The binder covered a mostly loop-built surface of baculoviral IAP repeat-containing protein 7-B-like from Lingula unguis, where aromatic side chains lay among small and polar ones, beside short stretches of strand and helix.

Target sequence: MRVEDFAVDALFAGPAYPQFTDICNRRATFGTWPLFLPELPDKLQAAGFFYTGFCDYVTCFYCGGQLRNWEDEGGSLTNVAWLEHARWVPRCPFLIAEKGQQFIDMVQSIYPPK

Starting antibody Fv: VH: DVQLQESGPSLVKPSQTLSLTCSVTGDSLTNGLWSWIRKFPGNRLEYMGYVNAYLPPYYNPSLKSRISITRDTSKNQYYLDLNSVTTEDTATYYCANLQKAYWGQGTLVTVSA VL: DIVLTQSPATLSVTPGNSVSLSCRASQSVSSFLHWYQQKSHESPRLLIKYASTLESGIPSRFSGSGSGTDFTLSINSVETEDFGMYFCQQGYEMPVTFGGGTKLEIK

Predicted structure:
Amino acid sequence: MRVEDFAVDALFAGPAYPQFTDICNRRATFGTWPLFLPELPDKLQAAGFFYTGFCDYVTCFYCGGQLRNWEDEGGSLTNVAWLEHARWVPRCPFLIAEKGQQFIDMVQSIYPPK
Amino acid sequence: DVQLQESGPSLVKPSQTLSLTCSVTGDSLTNGLWSWIRKFPGNRLEYMGYVNAYLPPYYNPSLKSRISITRDTSKNQYYLDLNSVTTEDTATYYCANLQKAYWGQGTLVTVSA
Amino acid sequence: DIVLTQSPATLSVTPGNSVSLSCRASQSVSSFLHWYQQKSHESPRLLIKYASTLESGIPSRFSGSGSGTDFTLSINSVETEDFGMYFCQQGYEMPVTFGGGTKLEIK
Repeated sequence: MRVEDFAVDALFAGPAYPQFTDICNRRATFGTWPLFLPELPDKLQAAGFFYTGFCDYVTCFYCGGQLRNWEDEGGSLTNVAWLEHARWVPRCPFLIAEKGQQFIDMVQSIYPPK
Repeated sequence: DVQLQESGPSLVKPSQTLSLTCSVTGDSLTNGLWSWIRKFPGNRLEYMGYVNAYLPPYYNPSLKSRISITRDTSKNQYYLDLNSVTTEDTATYYCANLQKAYWGQGTLVTVSA
Repeated sequence: DIVLTQSPATLSVTPGNSVSLSCRASQSVSSFLHWYQQKSHESPRLLIKYASTLESGIPSRFSGSGSGTDFTLSINSVETEDFGMYFCQQGYEMPVTFGGGTKLEIK
């Protein structure tokens, strides 16, 4: 899995993309998702992501983090979208609220960002 | 059905701004990447950039500060402005949405003194 | 930028015969490689998306294969309406780039 760097300001005063707080609005963005990864969109939506329309880039509605280079879920026991969210943007308020700090700490211990 | 149609001048003088409009019917600009692409004499295609309803626009670094792509959702149109043109900007200009396989018919713009 | 190199530049074929067109990328584009046909005075027409998926409404004699850096468009039993220009396009990394094209012409 390869993930792009992104600029994240320390200020999380609210969601960066408020209209995508509703998961139904996030789901609507995946109509053109690349077919070779057909099961990933449901996981991405649940983890706060919407599809930006290019390649396999997705953006979190809250923190604005952008992730790409999604692969098959070889061997993971958890939703890969939540795993990568916790790996790359561990301070995202949405992630913390939905998954809790213990989950984030476990991911950071096992899958540290490079 | 969906149609994209380019409109604007076919002749522009060097140093002027080339301005084009893409009119979209049959679909809405509210989602997706709405692009401008040009084809030079000799069949070389160049991606110029896109506009999106929620994300910042993208501009090909080769065009840098010369390009602006904007949209007007109420008219369901999006626009290309290319500043300070030279004869090297002579091309057929297409509006397009690559993910949906939408292409306009293209409009030839000639830059000549 | 990712450079797409198409070969051959020109391909002459007798209708009824089969052909293959090549596209090589300067770095991996995974499966984000698409094929277009463009005839004189027309806009590009998408044939194959994501390396191997046939676009709706495109005849089944067209097929695509490959991933990473080496891609092939195949046309089984070329028909007279198939003559024209063929371009590959990568959608893996901005800016989007296109190949130089292969002209398919009647022998």

HC and LC mark the binder's heavy and light chains, numbered sequentially rather than by an antibody scheme. All structures and binding effects here were computed estimates that would need experimental confirmation.

## Round 1: LC Y92E

LC Tyr92 in CDR-L3 lay against target Cys55 and hydrogen-bonded to target Asn69 and, through its own backbone, Arg68. The predicted verdict on Y92E was sharply reduced binding. No reliable pose emerged, perhaps because glutamate could not supply the ring's packing surface. The starting design remained the current lead.

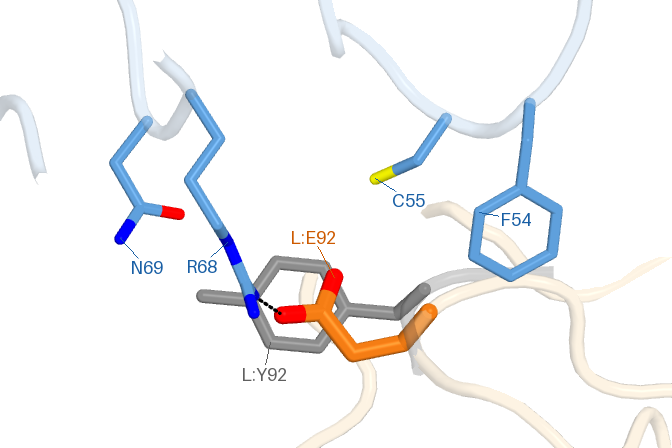
LC Y92E near target Cys55, Arg68 and Asn69, with the old side chain gray, the new one orange and target residues blue. Dashes in these pictures mark polar contacts in a single prediction; the text counts only contacts that most of the models share.

## Round 2: LC S31K

LC Ser31 in CDR-L1 had no consistent contact with the target. Introduced into the current lead, S31K produced a large loss in predicted binding and was dropped. The complex could not be placed with confidence, and serine's lack of contacts left the cause unclear.

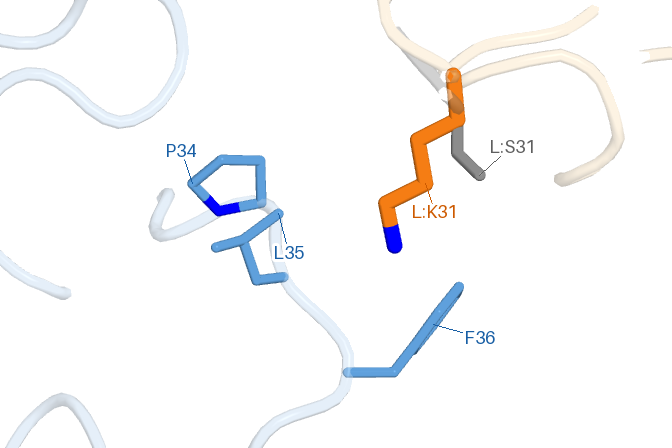
LC S31K beside target Pro34, Leu35 and Phe36.

## Round 3: HC L33Q

HC Leu33 in CDR-H1 rested on target Gly53 and Phe54. The L33Q variant was predicted to be a much worse binder and was discarded. Its docking was uncertain. A polar amide probably suited that patch poorly, since burying it would cost hydrogen bonds to water.

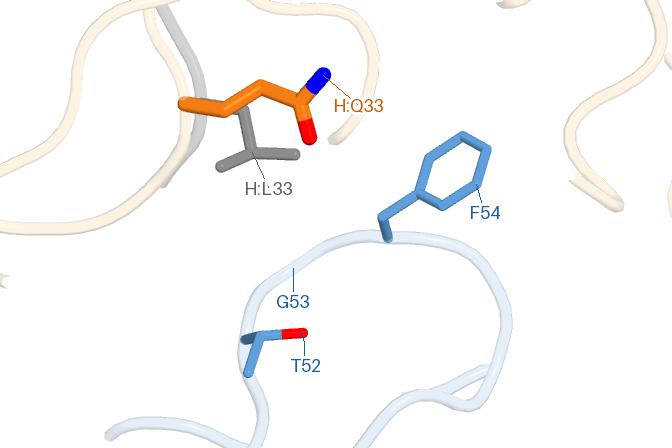
HC L33Q laid onto the earlier design's pose, by target Thr52, Gly53 and Phe54.

## Round 4: HC N31L and HC Q99D

HC Asn31 in CDR-H1 made no lasting contact. HC Gln99 in CDR-H3 touched target Thr32 and Gly53, hydrogen-bonding to target Tyr51 and the Gly53 backbone. Given N31L and Q99D, the variant was expected to surpass the current lead in binding, and it took over.

HC Leu31 now met target Ala28 on a helix. HC Asp99 kept the packing but traded glutamine's hydrogen bonds for one to target Thr32, while HC Tyr54 exchanged target Gln19 for Phe50. Added nonpolar contact or a well-placed short acceptor could each have helped, and this round could not separate them.

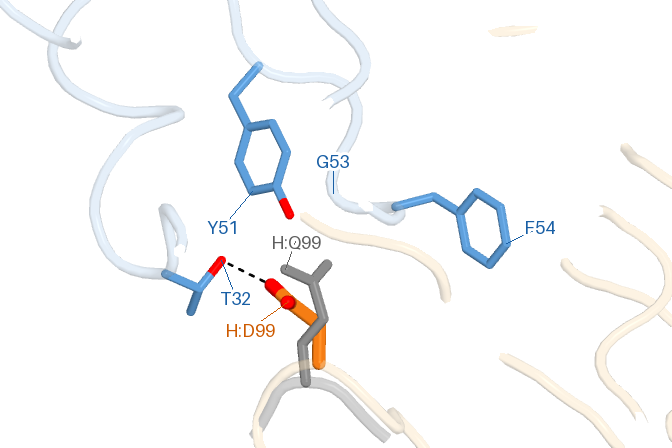
HC Q99D among target Thr32, Tyr51, Gly53 and Phe54.

## Round 5: LC S31K

LC Ser31 still had no regular target partner when S31K was tried on the updated design. The model indicated improved binding, and this variant became the current lead.

LC Lys31 lay against target Phe36, plausibly using its long hydrocarbon stem to cover the ring. The same replacement had fared badly in round 2, so its value apparently depended on the HC replacements, perhaps because they steadied the pose.

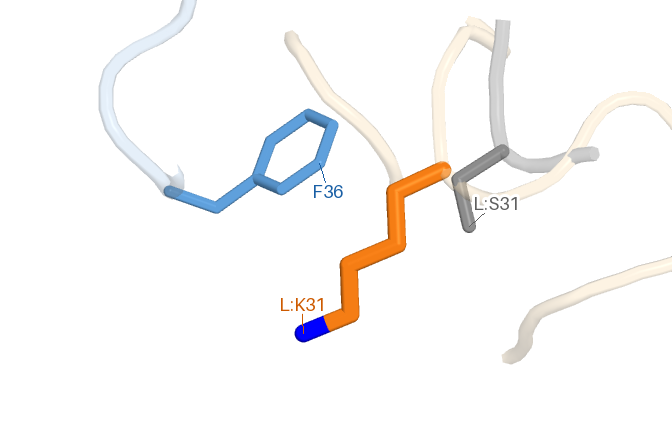
LC S31K next to target Phe36.

## Round 6: HC L31N

HC Leu31 sat on target Ala28, and L31N restored the original asparagine. The computed verdict was reduced binding, so leucine stayed. Asparagine made no stable contact, and HC Leu55 lost a contact it had gained with target Phe50, though HC Tyr54 picked up target Tyr17. This isolated a benefit from leucine, probably its nonpolar fit against alanine.

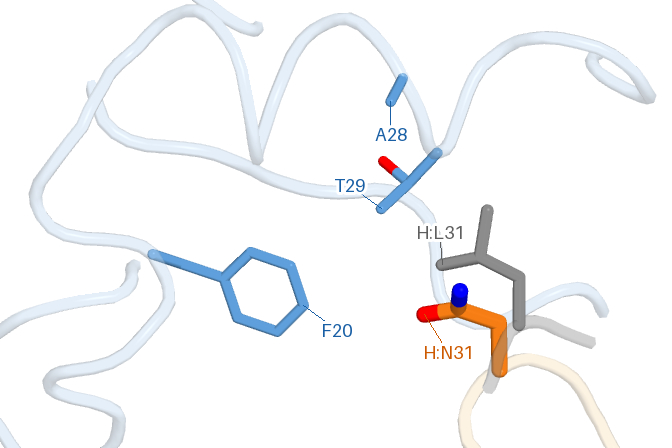
HC L31N near target Phe20, Ala28 and Thr29.

## Round 7: HC K100R

HC Lys100 in CDR-H3 only grazed target Thr32 in the current lead. Introducing K100R produced essentially no change in predicted binding, and lysine was retained. Arginine grazed the same residue, apparently finding no partner for its extra hydrogen-bond donors.

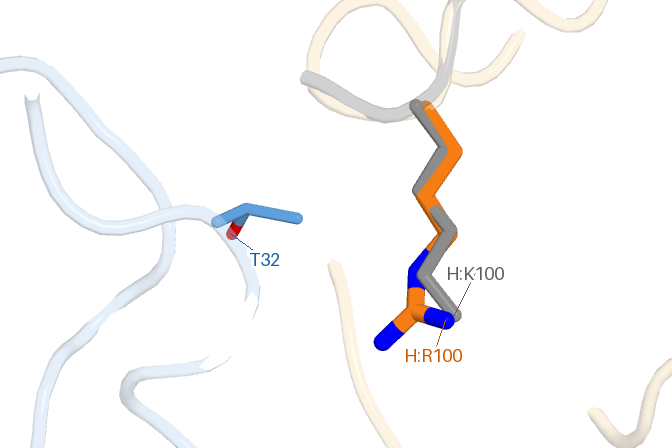
HC K100R beside target Thr32.

## Round 8: LC E93V and LC V96D

In CDR-L3, LC Glu93 brushed target Phe54, while LC Val96 packed against it. E93V with V96D was predicted to make a far worse binder, and neither was kept. The pose shifted, and both new residues only skimmed target Phe54. Putting a carboxylate beside a hydrophobic ring was the likelier problem, although neither replacement was tested alone.

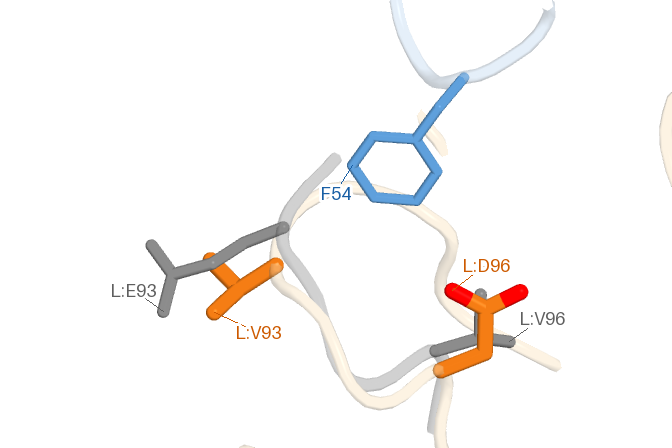
LC V96D and LC E93V around target Phe54.

## Round 9: HC L33G and LC F32A

HC Leu33 covered target Gly53 and Phe54, and LC Phe32 in CDR-L1 contacted target Pro34, Phe36, Cys55 and Asp56. Given L33G and F32A, the variant was expected to fall far short of the current lead in binding, and was set aside. No dependable pose was found. Both replacements removed hydrophobic bulk, probably leaving gaps, but their shares of the loss were unknown.

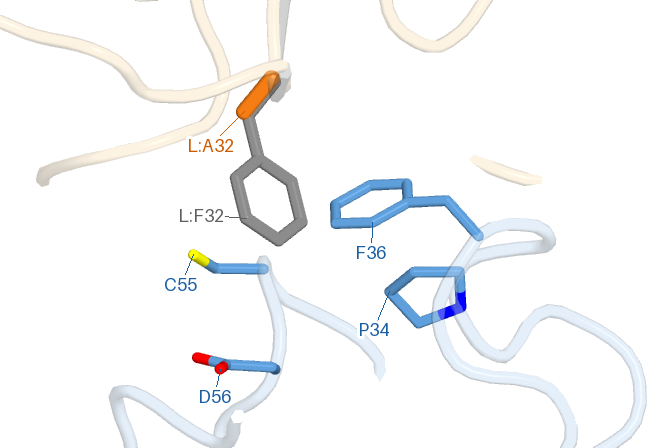
LC F32A laid onto the earlier design's pose, by target Pro34, Phe36, Cys55 and Asp56.

## Round 10: HC L31R and HC Y54L

HC Leu31 touched target Ala28, and HC Tyr54 in CDR-H2 leaned on target Phe20 and Phe50. The model indicated severely impaired binding for L31R with Y54L, so the current lead stood. The binding position was unresolved. A charge on a nonpolar contact, the missing aromatic ring, or both could have been responsible.

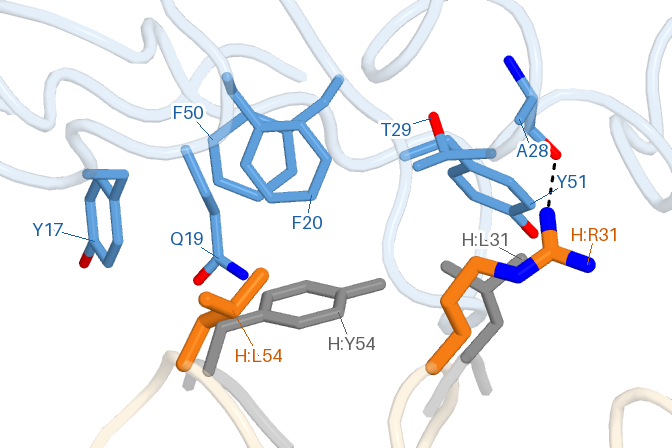
HC Y54L and HC L31R near target Phe20, Ala28 and Phe50.

## Round 11: LC G91S

LC Gly91 in CDR-L3 made glancing contact with target Phe54 and Cys55. The predicted verdict on G91S was roughly unchanged binding, and glycine stayed. Serine touched both just as lightly, suggesting room for a small side chain but no useful partner for its hydroxyl.

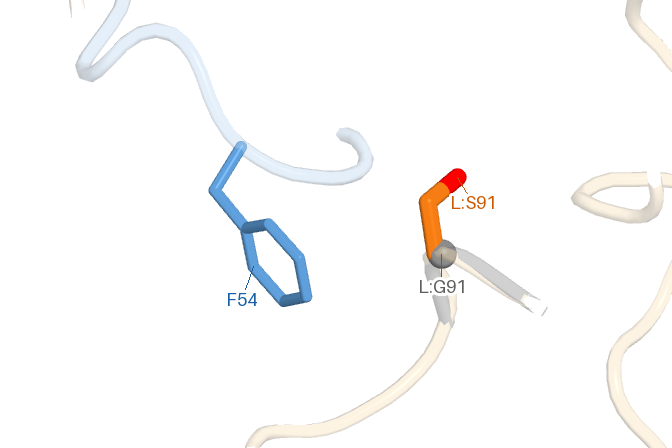
LC G91S beside target Phe54.

## Round 12: HC Y54L

Here Y54L alone replaced HC Tyr54, which lay against target Phe20 and Phe50. In the current lead it produced a loss in predicted binding and was not adopted.

Leucine contacted target Tyr17, Gln19 and Phe20 but not Phe50. HC Leu55 also lost target Phe50, and HC Leu31 lost target Ala28, so the ring seemed to help seat its neighbours. The milder loss than in round 10 suggested that L31R had added harm there.

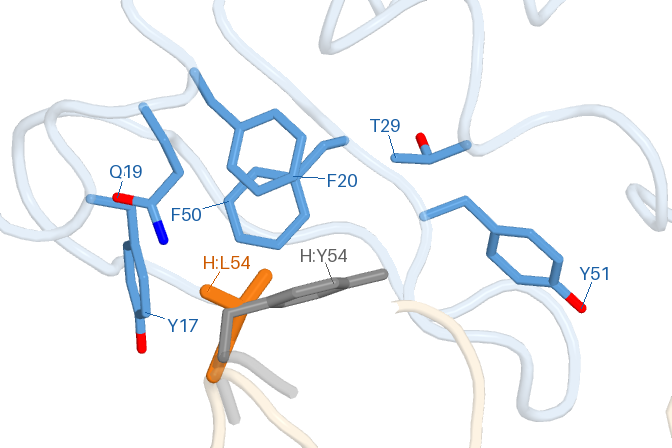
HC Y54L among target Tyr17, Gln19, Phe20 and Phe50.

## Round 13: HC D99R and LC M94I

In the current lead, HC Asp99 hydrogen-bonded to both target Thr32 and Tyr51 and packed against Thr32 and Gly53. LC Met94 in CDR-L3 rested on target Phe54. D99R with M94I was predicted to be a much poorer binder and was dropped.

No convincing pose remained. Arginine would have put a long donor where a short acceptor had met two hydroxyls, though branched isoleucine might also have fitted worse than flexible methionine.

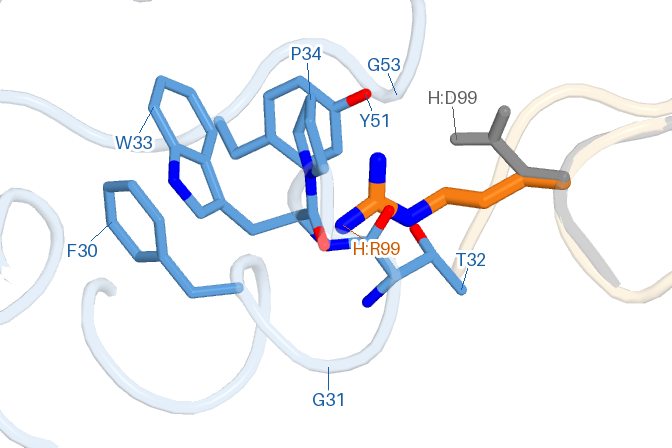
HC D99R laid onto the earlier design's pose, by target Thr32, Tyr51 and Gly53.

## Round 14: LC F32Y and LC T53N

LC Phe32 contacted target Pro34, Phe36, Cys55 and Asp56, while LC Thr53 in CDR-L2 just reached target Leu35. Given F32Y and T53N, the variant was expected to about equal the current lead in binding, and was not carried forward.

Tyrosine kept every partner except target Asp56, and asparagine settled against target Leu35. Retaining the ring probably preserved the main packing, although opposing effects could have cancelled.

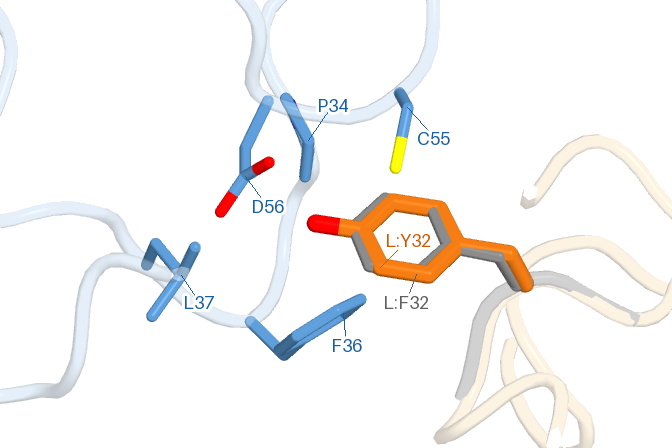
LC F32Y among target Pro34, Phe36, Cys55 and Asp56.

## Round 15: LC F32P and LC Y92R

LC Phe32 lay against target Pro34, Phe36, Cys55 and Asp56, and LC Tyr92 hydrogen-bonded to target Arg68 and Asn69. For F32P with Y92R, the model indicated greatly impaired binding, and both were rejected. The docking was unreliable. Two rings had gone, proline might have distorted CDR-L1, and arginine might have been repelled by target Arg68.

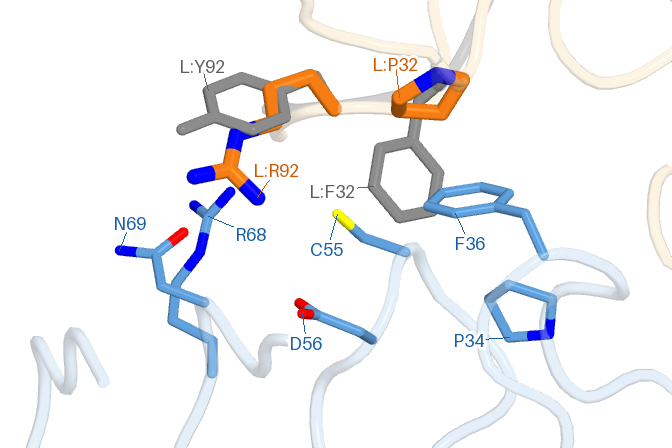
LC Y92R and LC F32P laid onto the earlier design's pose, by target Pro34, Phe36, Arg68 and Asn69.

## Round 16: LC F32K

F32K alone replaced the LC ring that spanned target Pro34, Phe36, Cys55 and Asp56. The computed verdict was drastically reduced binding, so phenylalanine stayed. No credible pose formed, despite a possible charge pairing with target Asp56. This site apparently needed a broad, flat surface that lysine could not offer.

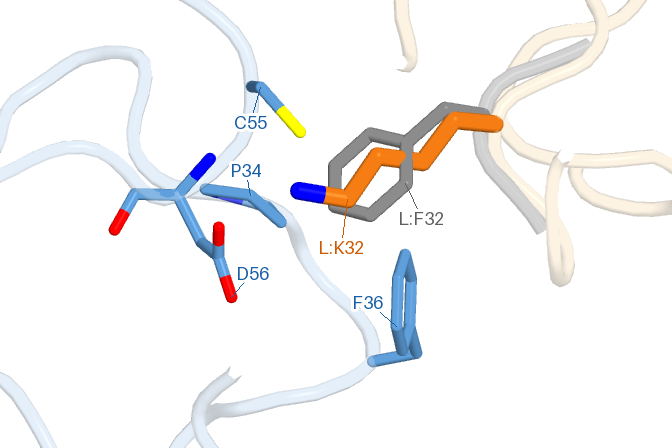
LC F32K laid onto the earlier design's pose, by target Pro34, Phe36, Cys55 and Asp56.

## Round 17: LC G91A

LC Gly91 lightly touched target Phe54 and Cys55. Introducing G91A left predicted binding about level, and the current lead was kept. Like serine, alanine made only marginal contact with both, its methyl probably too small to add useful packing.

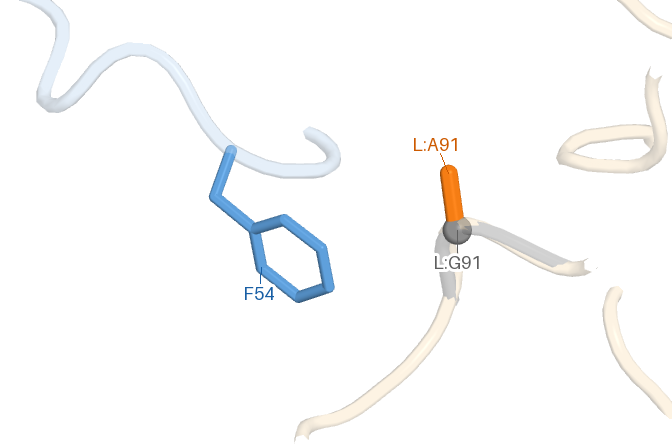
LC G91A beside target Phe54.

## Round 18: HC K100N

HC Lys100 had only a faint contact with target Thr32. K100N was predicted to be a roughly neutral change and was not taken up. Asparagine kept that faint contact, so neither length nor positive charge seemed important there.

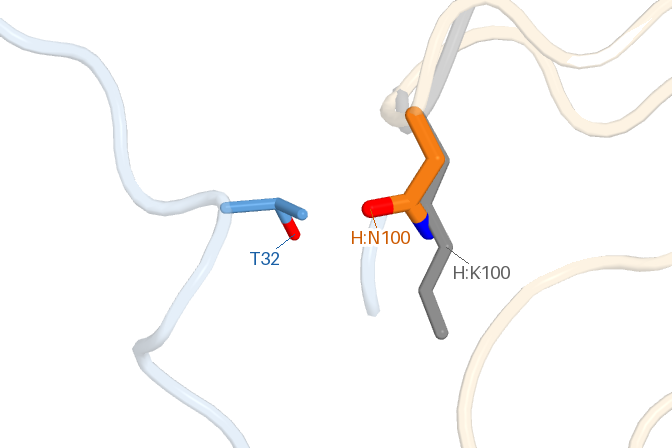
HC K100N beside target Thr32.

## The best design and what the target favored

The best design came from round 5 and carried HC N31L, HC Q99D and LC S31K. It had a confidently modelled interface and was predicted to bind far better than the start.

Final sequence: VH: DVQLQESGPSLVKPSQTLSLTCSVTGDSLTLGLWSWIRKFPGNRLEYMGYVNAYLPPYYNPSLKSRISITRDTSKNQYYLDLNSVTTEDTATYYCANLDKAYWGQGTLVTVSA VL: DIVLTQSPATLSVTPGNSVSLSCRASQSVSKFLHWYQQKSHESPRLLIKYASTLESGIPSRFSGSGSGTDFTLSINSVETEDFGMYFCQQGYEMPVTFGGGTKLEIK

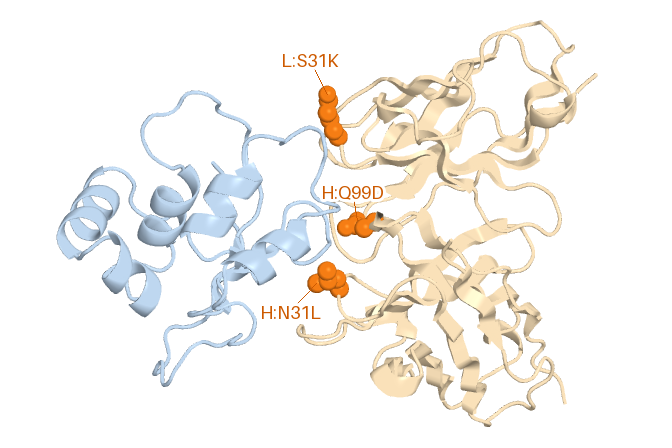
The final complex, with the target pale blue, the binder pale orange and side chains differing from the start as orange spheres.

The predictions favored nonpolar cover for the target's exposed rings. That meant HC Leu33, LC Met94 and LC Val96 around target Phe54, an aromatic at LC position 32 against target Pro34 and Phe36, and HC Tyr54 against target Phe20 and Phe50. HC Leu55 and LC Tyr50 added packing but were never varied. At the edges, the predictions preferred HC Leu31 on target Ala28 and, only with the HC replacements present, LC Lys31 on target Phe36.

The favored design's hydrogen bonds ran from HC Asp99 to target Thr32 and Tyr51, and from LC Tyr92 to target Arg68 and Asn69, though aspartate's own benefit was never isolated. HC position 100 tolerated other polar residues and LC position 91 small ones, without predicted gain. Above all, the predictions argued against trading the central hydrophobic and aromatic side chains for charged, strongly polar or much smaller ones.